# Working through nanobody changes against a helix-turn-helix protein

The binder covers a largely helical surface of a helix-turn-helix protein from Gammaproteobacteria, where charged side chains border hydrophobic ones. The binder is a nanobody, with three loops, CDR1 to CDR3, on a supporting framework.

Target sequence: MPTLRPIKPTERSAQREHLEQALANGDVTIGQAIKTIRRDWMGIPQKRMAEIAGISVGTLSSIERDSGNVTVANINRVLRVFGGYLNIRLK

Starting nanobody: QVQLVETGGGLVQAGGSLRLSCAASGNFSSINIMGWYRQAPGKQRELVAAIFSDGSTNYADSVQGRFTISRDNAKNAVYLQMNSLTPEDTAVYFCNALLFDPYTGRLYGDYWGQGTQVTVSS

Predicted complex (target, then binder):
Amino acid sequence: MPTLRPIKPTERSAQREHLEQALANGDVTIGQAIKTIRRDWMGIPQKRMAEIAGISVGTLSSIERDSGNVTVANINRVLRVFGGYLNIRLK
Amino acid sequence: QVQLVETGGGLVQAGGSLRLSCAASGNFSSINIMGWYRQAPGKQRELVAAIFSDGSTNYADSVQGRFTISRDNAKNAVYLQMNSLTPEDTAVYFCNALLFDPYTGRLYGDYWGQGTQVTVSS
Repeated sequence: MPTLRPIKPTERSAQREHLEQALANGDVTIGQAIKTIRRDWMGIPQKRMAEIAGISVGTLSSIERDSGNVTVANINRVLRVFGGYLNIRLK
Repeated sequence: QVQLVETGGGLVQAGGSLRLSCAASGNFSSINIMGWYRQAPGKQRELVAAIFSDGSTNYADSVQGRFTISRDNAKNAVYLQMNSLTPEDTAVYFCNALLFDPYTGRLYGDYWGQGTQVTVSS
């Protein structure tokens, strides 16, 4: 069995930092960020993301569109797919 | 490059049990999500169960309470304990591994095994 080779910990993603800054600045919503990650970074369709997250496709579509009937629990289910989580930022 | 090898499929009577195993090997940093999918003849492949690196899980409604997914992070292996099998569980079962690059946040790999046949006779 070949041994695992770790990715160097000193590498950084400019794209991830840019998205985090856009979220912090209010230039991108949570729904827009989730869509960017799913479509552009992961390259998977909504159906597969929803299955992995344990939610319906309609729920994922509503999350990505910033619909008003989205729960914190469902957002966290989606974020878990790519290792994310909701947090509170205090000034 | 990741290779996935499934074992444990076969023929079983209705009401019986099987345990599927899948081991990942190759050059990779970490596997964020492992899972089992299945595809019956003439149907689309569907998620059966997924397990995350933190040990949390999701199941398809049709297998909830009968199937248990588990993971050994040290061996990069995932298991599916299938109990109370019915003929509707007959399918090819595929192991899947999703890898995210921890420094870029991008999907690094989306790997599939060759599949193992599970046949449940009445």

Numbering runs sequentially along each chain rather than following an antibody scheme. All structures and outcomes here are model predictions, and experiments might disagree. Each variant changes the nanobody and is compared with the reference, the best design up to that point.

## D to Y at position 110

Problem: D110, in CDR3, forms a salt bridge with the target's R48. Does replacing it with Y improve predicted binding?

Solution: No, it makes predicted binding much worse. No reliable bound arrangement emerges. Tyrosine lacks the negative charge that complements arginine, which probably explains the loss.

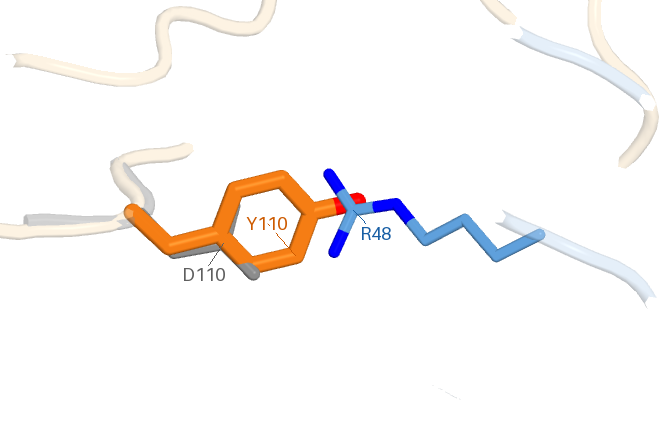
D to Y at position 110 near target R48, overlaid on the reference pose, with the old side chain gray, the new one orange and target residues blue. These views use one predicted model apiece and draw its polar contacts as dashes; the text goes by what most predictions agree on, which may be fewer bonds.

## N to D at position 27, N to P at position 96

Problem: N27, in CDR1, has no stable target contact, while N96, in CDR3, hydrogen-bonds to the target's R48. Is there any predicted binding penalty from these changes?

Solution: Yes, a penalty. D27 makes no lasting contact either, P96 only grazes R48, and the binder shifts. Proline's side chain cannot hydrogen-bond, a plausible cause, though the two changes are not separated.

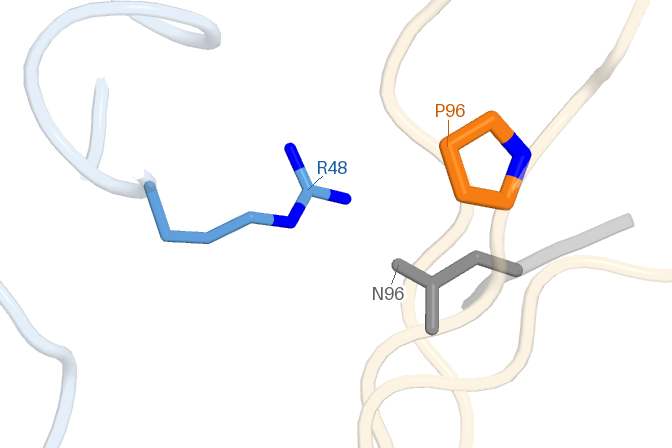
N to P at position 96, with target R48.

## I to F at position 33, D to Y at position 110

Problem: I33, in CDR1, rests against the target's I52 and V81, and D110 pairs with its R48. Is this variant predicted to bind more tightly than the reference?

Solution: No; predicted binding is weaker. In a shifted pose, F33 touches I52 but not V81. Y110 lies against R48 and I52 and hydrogen-bonds to R48, while the binder's N96 loses its bond there. The penalty is smaller than with Y110 alone, so F33 may help accommodate the tyrosine.

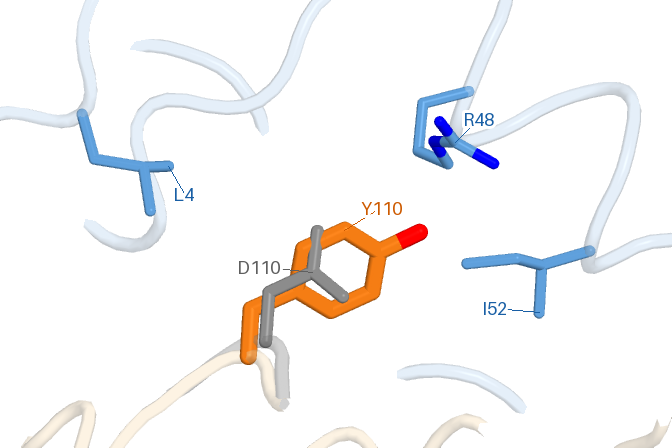
D to Y at position 110 with target L4, R48 and I52, the old binder overlaid on the new pose.

## D to L at position 110

Problem: If leucine replaced D110, the partner of the target's R48, would predicted binding remain the same?

Solution: No, it would decrease sharply. The binder adopts a different pose, with L110 against the target's W41 and M42. The salt bridge may help set the binder's orientation, a job hydrophobic contact does not take over.

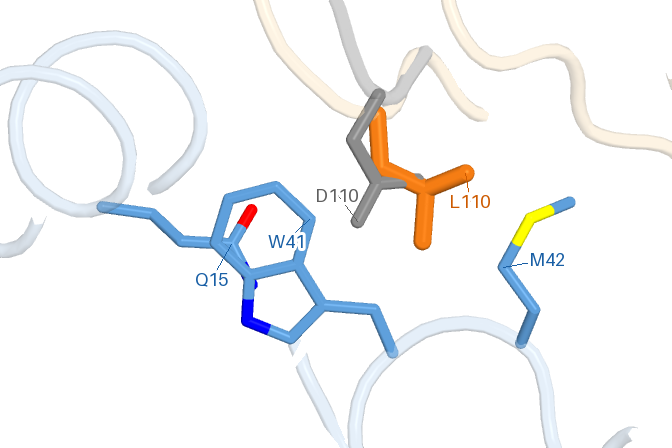
D to L at position 110 with target Q15, W41 and M42, the old binder overlaid on the new pose.

## G to L at position 26, D to Q at position 110

Problem: G26, in CDR1, makes no consistent target contact, and D110 pairs with the target's R48. Following these changes, how does predicted binding compare with the reference?

Solution: It is far worse, and the binder cannot be placed with confidence. Glutamine is polar but uncharged, so the missing salt bridge is the likely cause, although L26 may contribute.

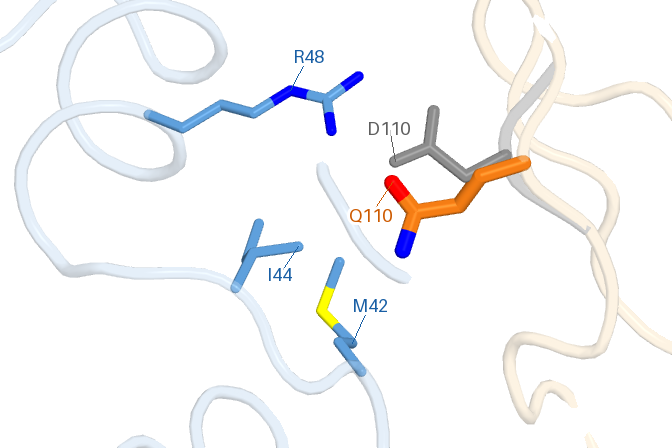
D to Q at position 110 near target M42, I44 and R48, overlaid on the reference pose.

## S to Q at position 29, N to K at position 96

Problem: S29, in CDR1, has no regular partner on the target, and N96 hydrogen-bonds to the target's R48. What is the call: keep, cut or indifferent?

Solution: Cut; predicted binding worsens greatly, and the pose is uncertain. Lysine would bring a positive charge beside R48, which could repel it, but an effect of Q29 cannot be excluded.

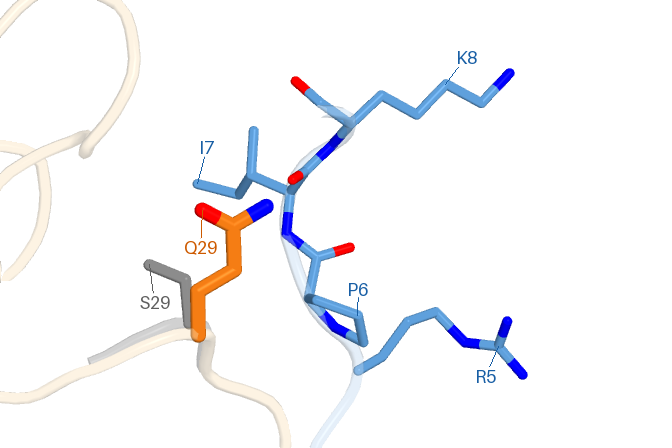
S to Q at position 29 near target R5, P6, I7 and K8, overlaid on the reference pose.

## S to G at position 29, Y to F at position 103

Problem: S29 makes no stable contact, and Y103, in CDR3, brushes the target's R12 and R16. Do these changes improve predicted binding?

Solution: No, they are roughly neutral, and the reference stays. G29 gains no partner, and F103 still brushes R16. Neither the serine side chain nor the tyrosine hydroxyl appears to contribute much.

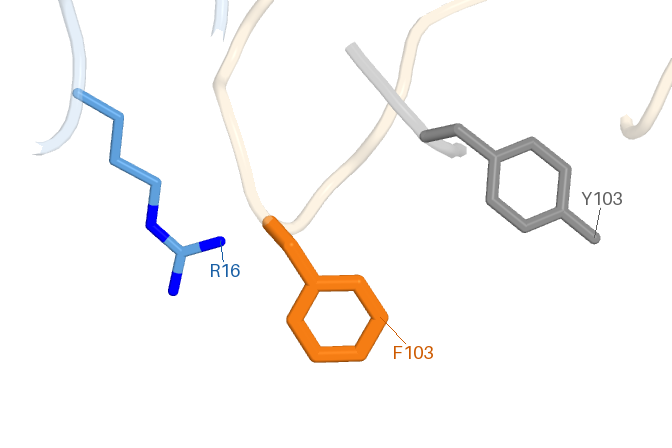
Y to F at position 103 with target R16, the old binder overlaid on the new pose.

## F to R at position 28, D to T at position 110

Problem: F28, in CDR1, grazes the target's L4, and D110 pairs with its R48. Do these changes carry a predicted binding penalty?

Solution: Yes, a heavy one, with no dependable pose. Threonine cannot form the salt bridge, consistent with the earlier losses at 110. The share due to the binder's R28 is unknown.

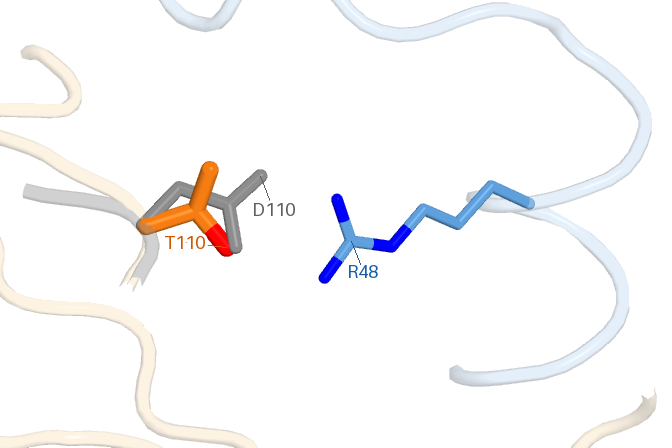
D to T at position 110 near target R48, overlaid on the reference pose.

## P to K at position 102

Problem: P102, in CDR3, lightly touches the target's R16. With lysine there, is the variant predicted to bind more tightly than the reference?

Solution: Yes, it is predicted to bind more tightly and becomes the reference. K102 has no stable target contact, but the binder shifts. Its framework R45 gains a salt bridge with the target's E51, Y37 settles against E51, and L47 moves from E51 to G54. Hydrogen bonds from Y37 to the target's R48 and from S56 to its R80 disappear. The benefit seems indirect: removing a rigid proline may let CDR3 and the whole binder sit differently.

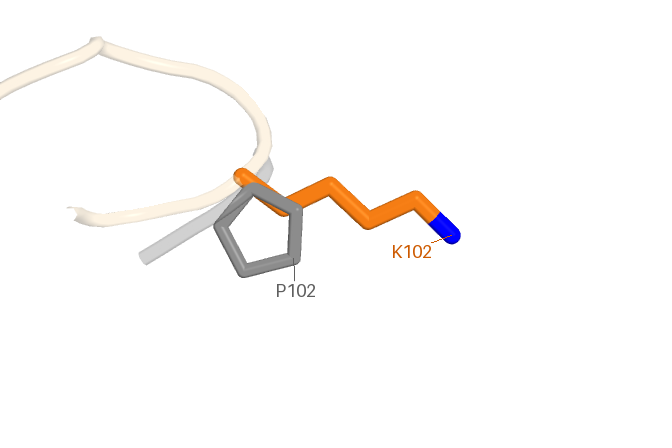
P to K at position 102, the old binder overlaid on the new pose, with no target residue close enough to draw.

## N to Q at position 96

Problem: N96 hydrogen-bonds to the target's R48. If glutamine here were the only difference from the reference, now carrying K102, would predicted binding remain the same?

Solution: No, it would decrease. Q96 makes only glancing contact with R48. Glutamine offers the same amide on a longer side chain, suggesting that this hydrogen bond depends on reach as well as chemistry.

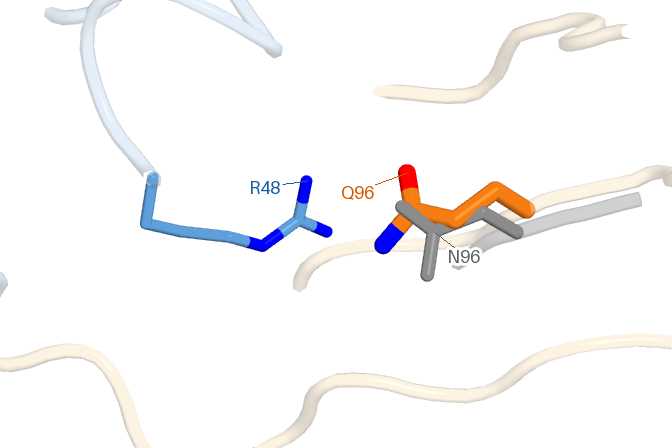
N to Q at position 96, with target R48.

## F to D at position 52, L to I at position 107

Problem: The binder's F52, in CDR2, lies against the target's R80 and V81. L107, in CDR3, touches the target's I44 and shares a backbone hydrogen bond with its M42. How does the variant compare with the reference?

Solution: It is predicted to bind far worse. D52 finds no stable partner, and I107 touches M42 and I44 without the backbone bond. The pose shifts, separating the binder's N58 and Y59 from the target's R77. Losing the aromatic cover over V81 may matter, but either change could be responsible.

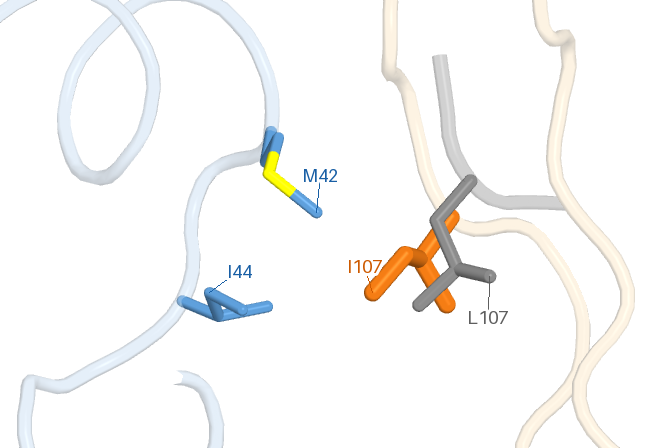
L to I at position 107, with target M42 and I44.

## D to N at position 110

Problem: D110 forms its salt bridge with the target's R48. Is asparagine a keep, a cut or indifferent?

Solution: Cut; predicted binding worsens sharply. N110 hardly reaches R48. Asparagine has nearly the shape of aspartate without the charge, making this the clearest sign that the charge itself matters.

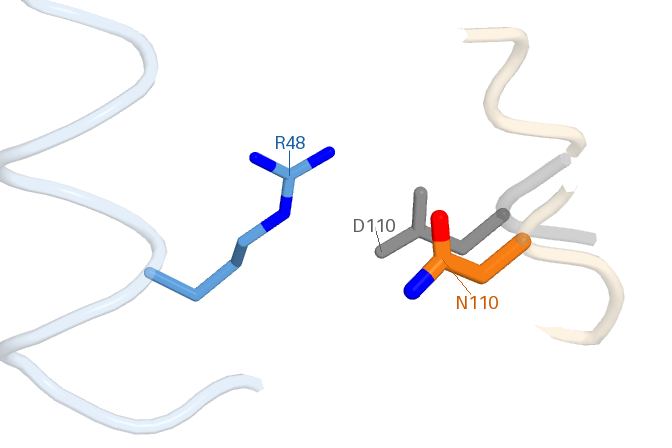
D to N at position 110, with target R48.

## L to V at position 98, G to I at position 105

Problem: In CDR3, L98 rests on the target's I52, while G105 just skims its W41 and M42. Do these changes improve predicted binding?

Solution: Yes, and both join K102 in the new reference. V98 only brushes R48 and I52, whereas I105 packs against W41 and M42 and forms a backbone hydrogen bond with M42. The binder's F100 gains contact with the target's F82, T104 meets its P9, and Y103 makes a backbone hydrogen bond with its R16. Filling space over a hydrophobic patch is a plausible explanation, though neither change is tested alone.

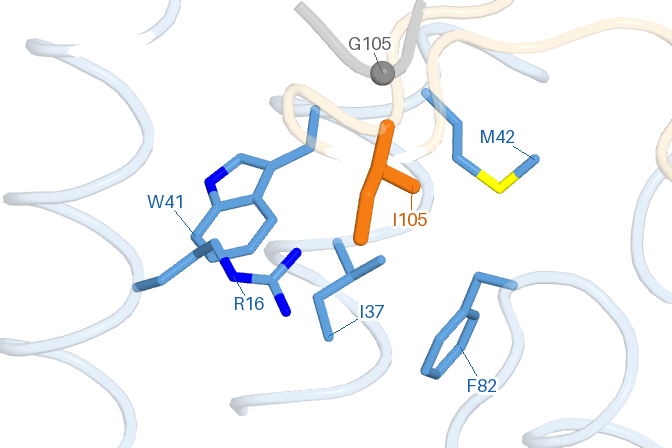
G to I at position 105, with target R16, I37, W41, M42 and F82.

## N to I at position 58, Y to W at position 59

Problem: In CDR2, N58 lies against the target's R77 and hydrogen-bonds to its backbone and to R80. The backbone of Y59 also bonds to R77. Is there a predicted binding penalty?

Solution: Yes, a large one. I58 rests on the target's A53 instead, and W59 has no lasting contact. The binder's I33 and F52 lose the target's I52, and L47 loses G54. Isoleucine cannot replace the amide's hydrogen bonds, which may loosen this edge, though the bulkier W59 could also disturb it.

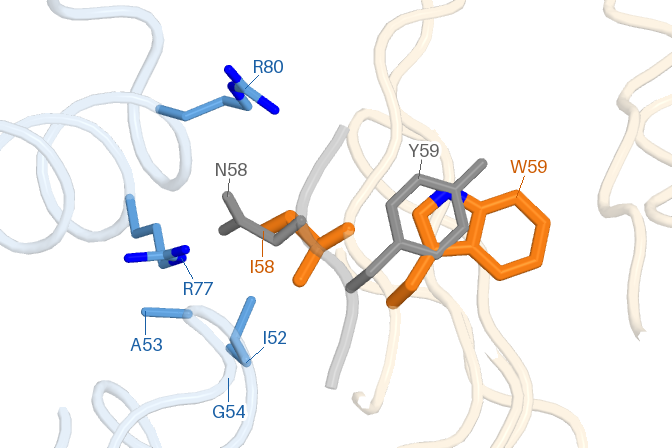
N to I at position 58 and Y to W at position 59, with target I52, A53, G54, R77 and R80.

## S to H at position 56, D to N at position 110

Problem: S56, in CDR2, grazes the target's R80, and D110 pairs with its R48. Is this variant predicted to bind more tightly than the reference?

Solution: No; predicted binding is much weaker, and no pose is convincing. N110 alone is already very costly in the previous reference, so it could explain this result. H56 evidently does not rescue it.

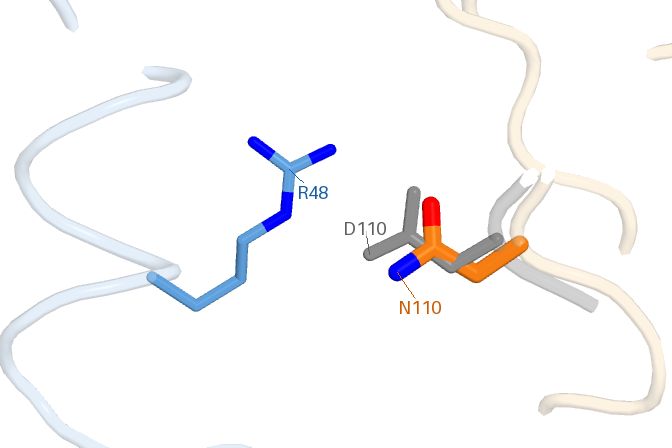
D to N at position 110 near target R48, overlaid on the reference pose.

## D to W at position 110

Problem: If tryptophan replaced D110, the partner of the target's R48, would predicted binding remain the same?

Solution: No, it would decrease greatly. W110 spreads across the target's I44, R48 and I52. The binder's S56 regains its hydrogen bond to the target's R80, while F52 loses contact with I52. Broader packing apparently cannot repay the lost salt bridge.

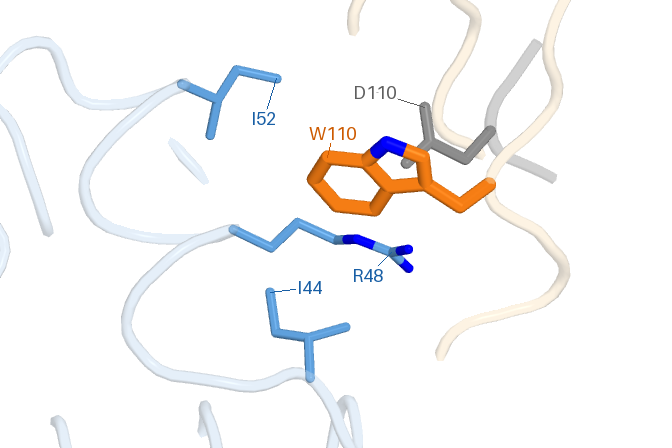
D to W at position 110, with target I44, R48 and I52.

## What the predictions favor

The best design carries L to V at position 98, P to K at position 102 and G to I at position 105. It is predicted to bind far better than the starting nanobody, with a confidently modelled interface.

Final nanobody: QVQLVETGGGLVQAGGSLRLSCAASGNFSSINIMGWYRQAPGKQRELVAAIFSDGSTNYADSVQGRFTISRDNAKNAVYLQMNSLTPEDTAVYFCNAVLFDKYTIRLYGDYWGQGTQVTVSS

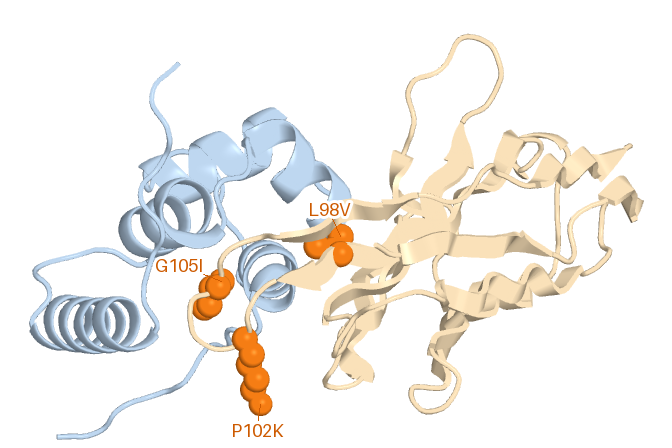
The final complex, with the target pale blue, the binder pale orange and the side chains that differ from the start as orange spheres.

Above all, the predictions favor a negative charge facing the target's R48, supplied by D110, with the short amide of N96 alongside. Every variant that replaces either residue fares worse. Framework R45 and D61 add salt bridges to the target's E51 and R77, though neither is tested directly.

The target's hydrophobic residues appear to suit nonpolar partners: I105 over W41 and M42, F100 against M42, V81 and F82, L107 against I44, and I33 and F52 over I52 and V81. Hydrogen bonds secure the edges, from the backbones of I105 and L107 to the target's M42, and from N58 and the backbone of Y59 to its R77, with N58 also reaching R80. At position 102, lysine is preferred to proline despite making no stable contact.

The changes to avoid are uncharged replacements for D110, whether polar or bulky, and a longer amide at 96. With less certainty, because they come from paired changes, the predictions also discourage proline or lysine at 96, an acid in place of the binder's F52, and a hydrophobic replacement for N58.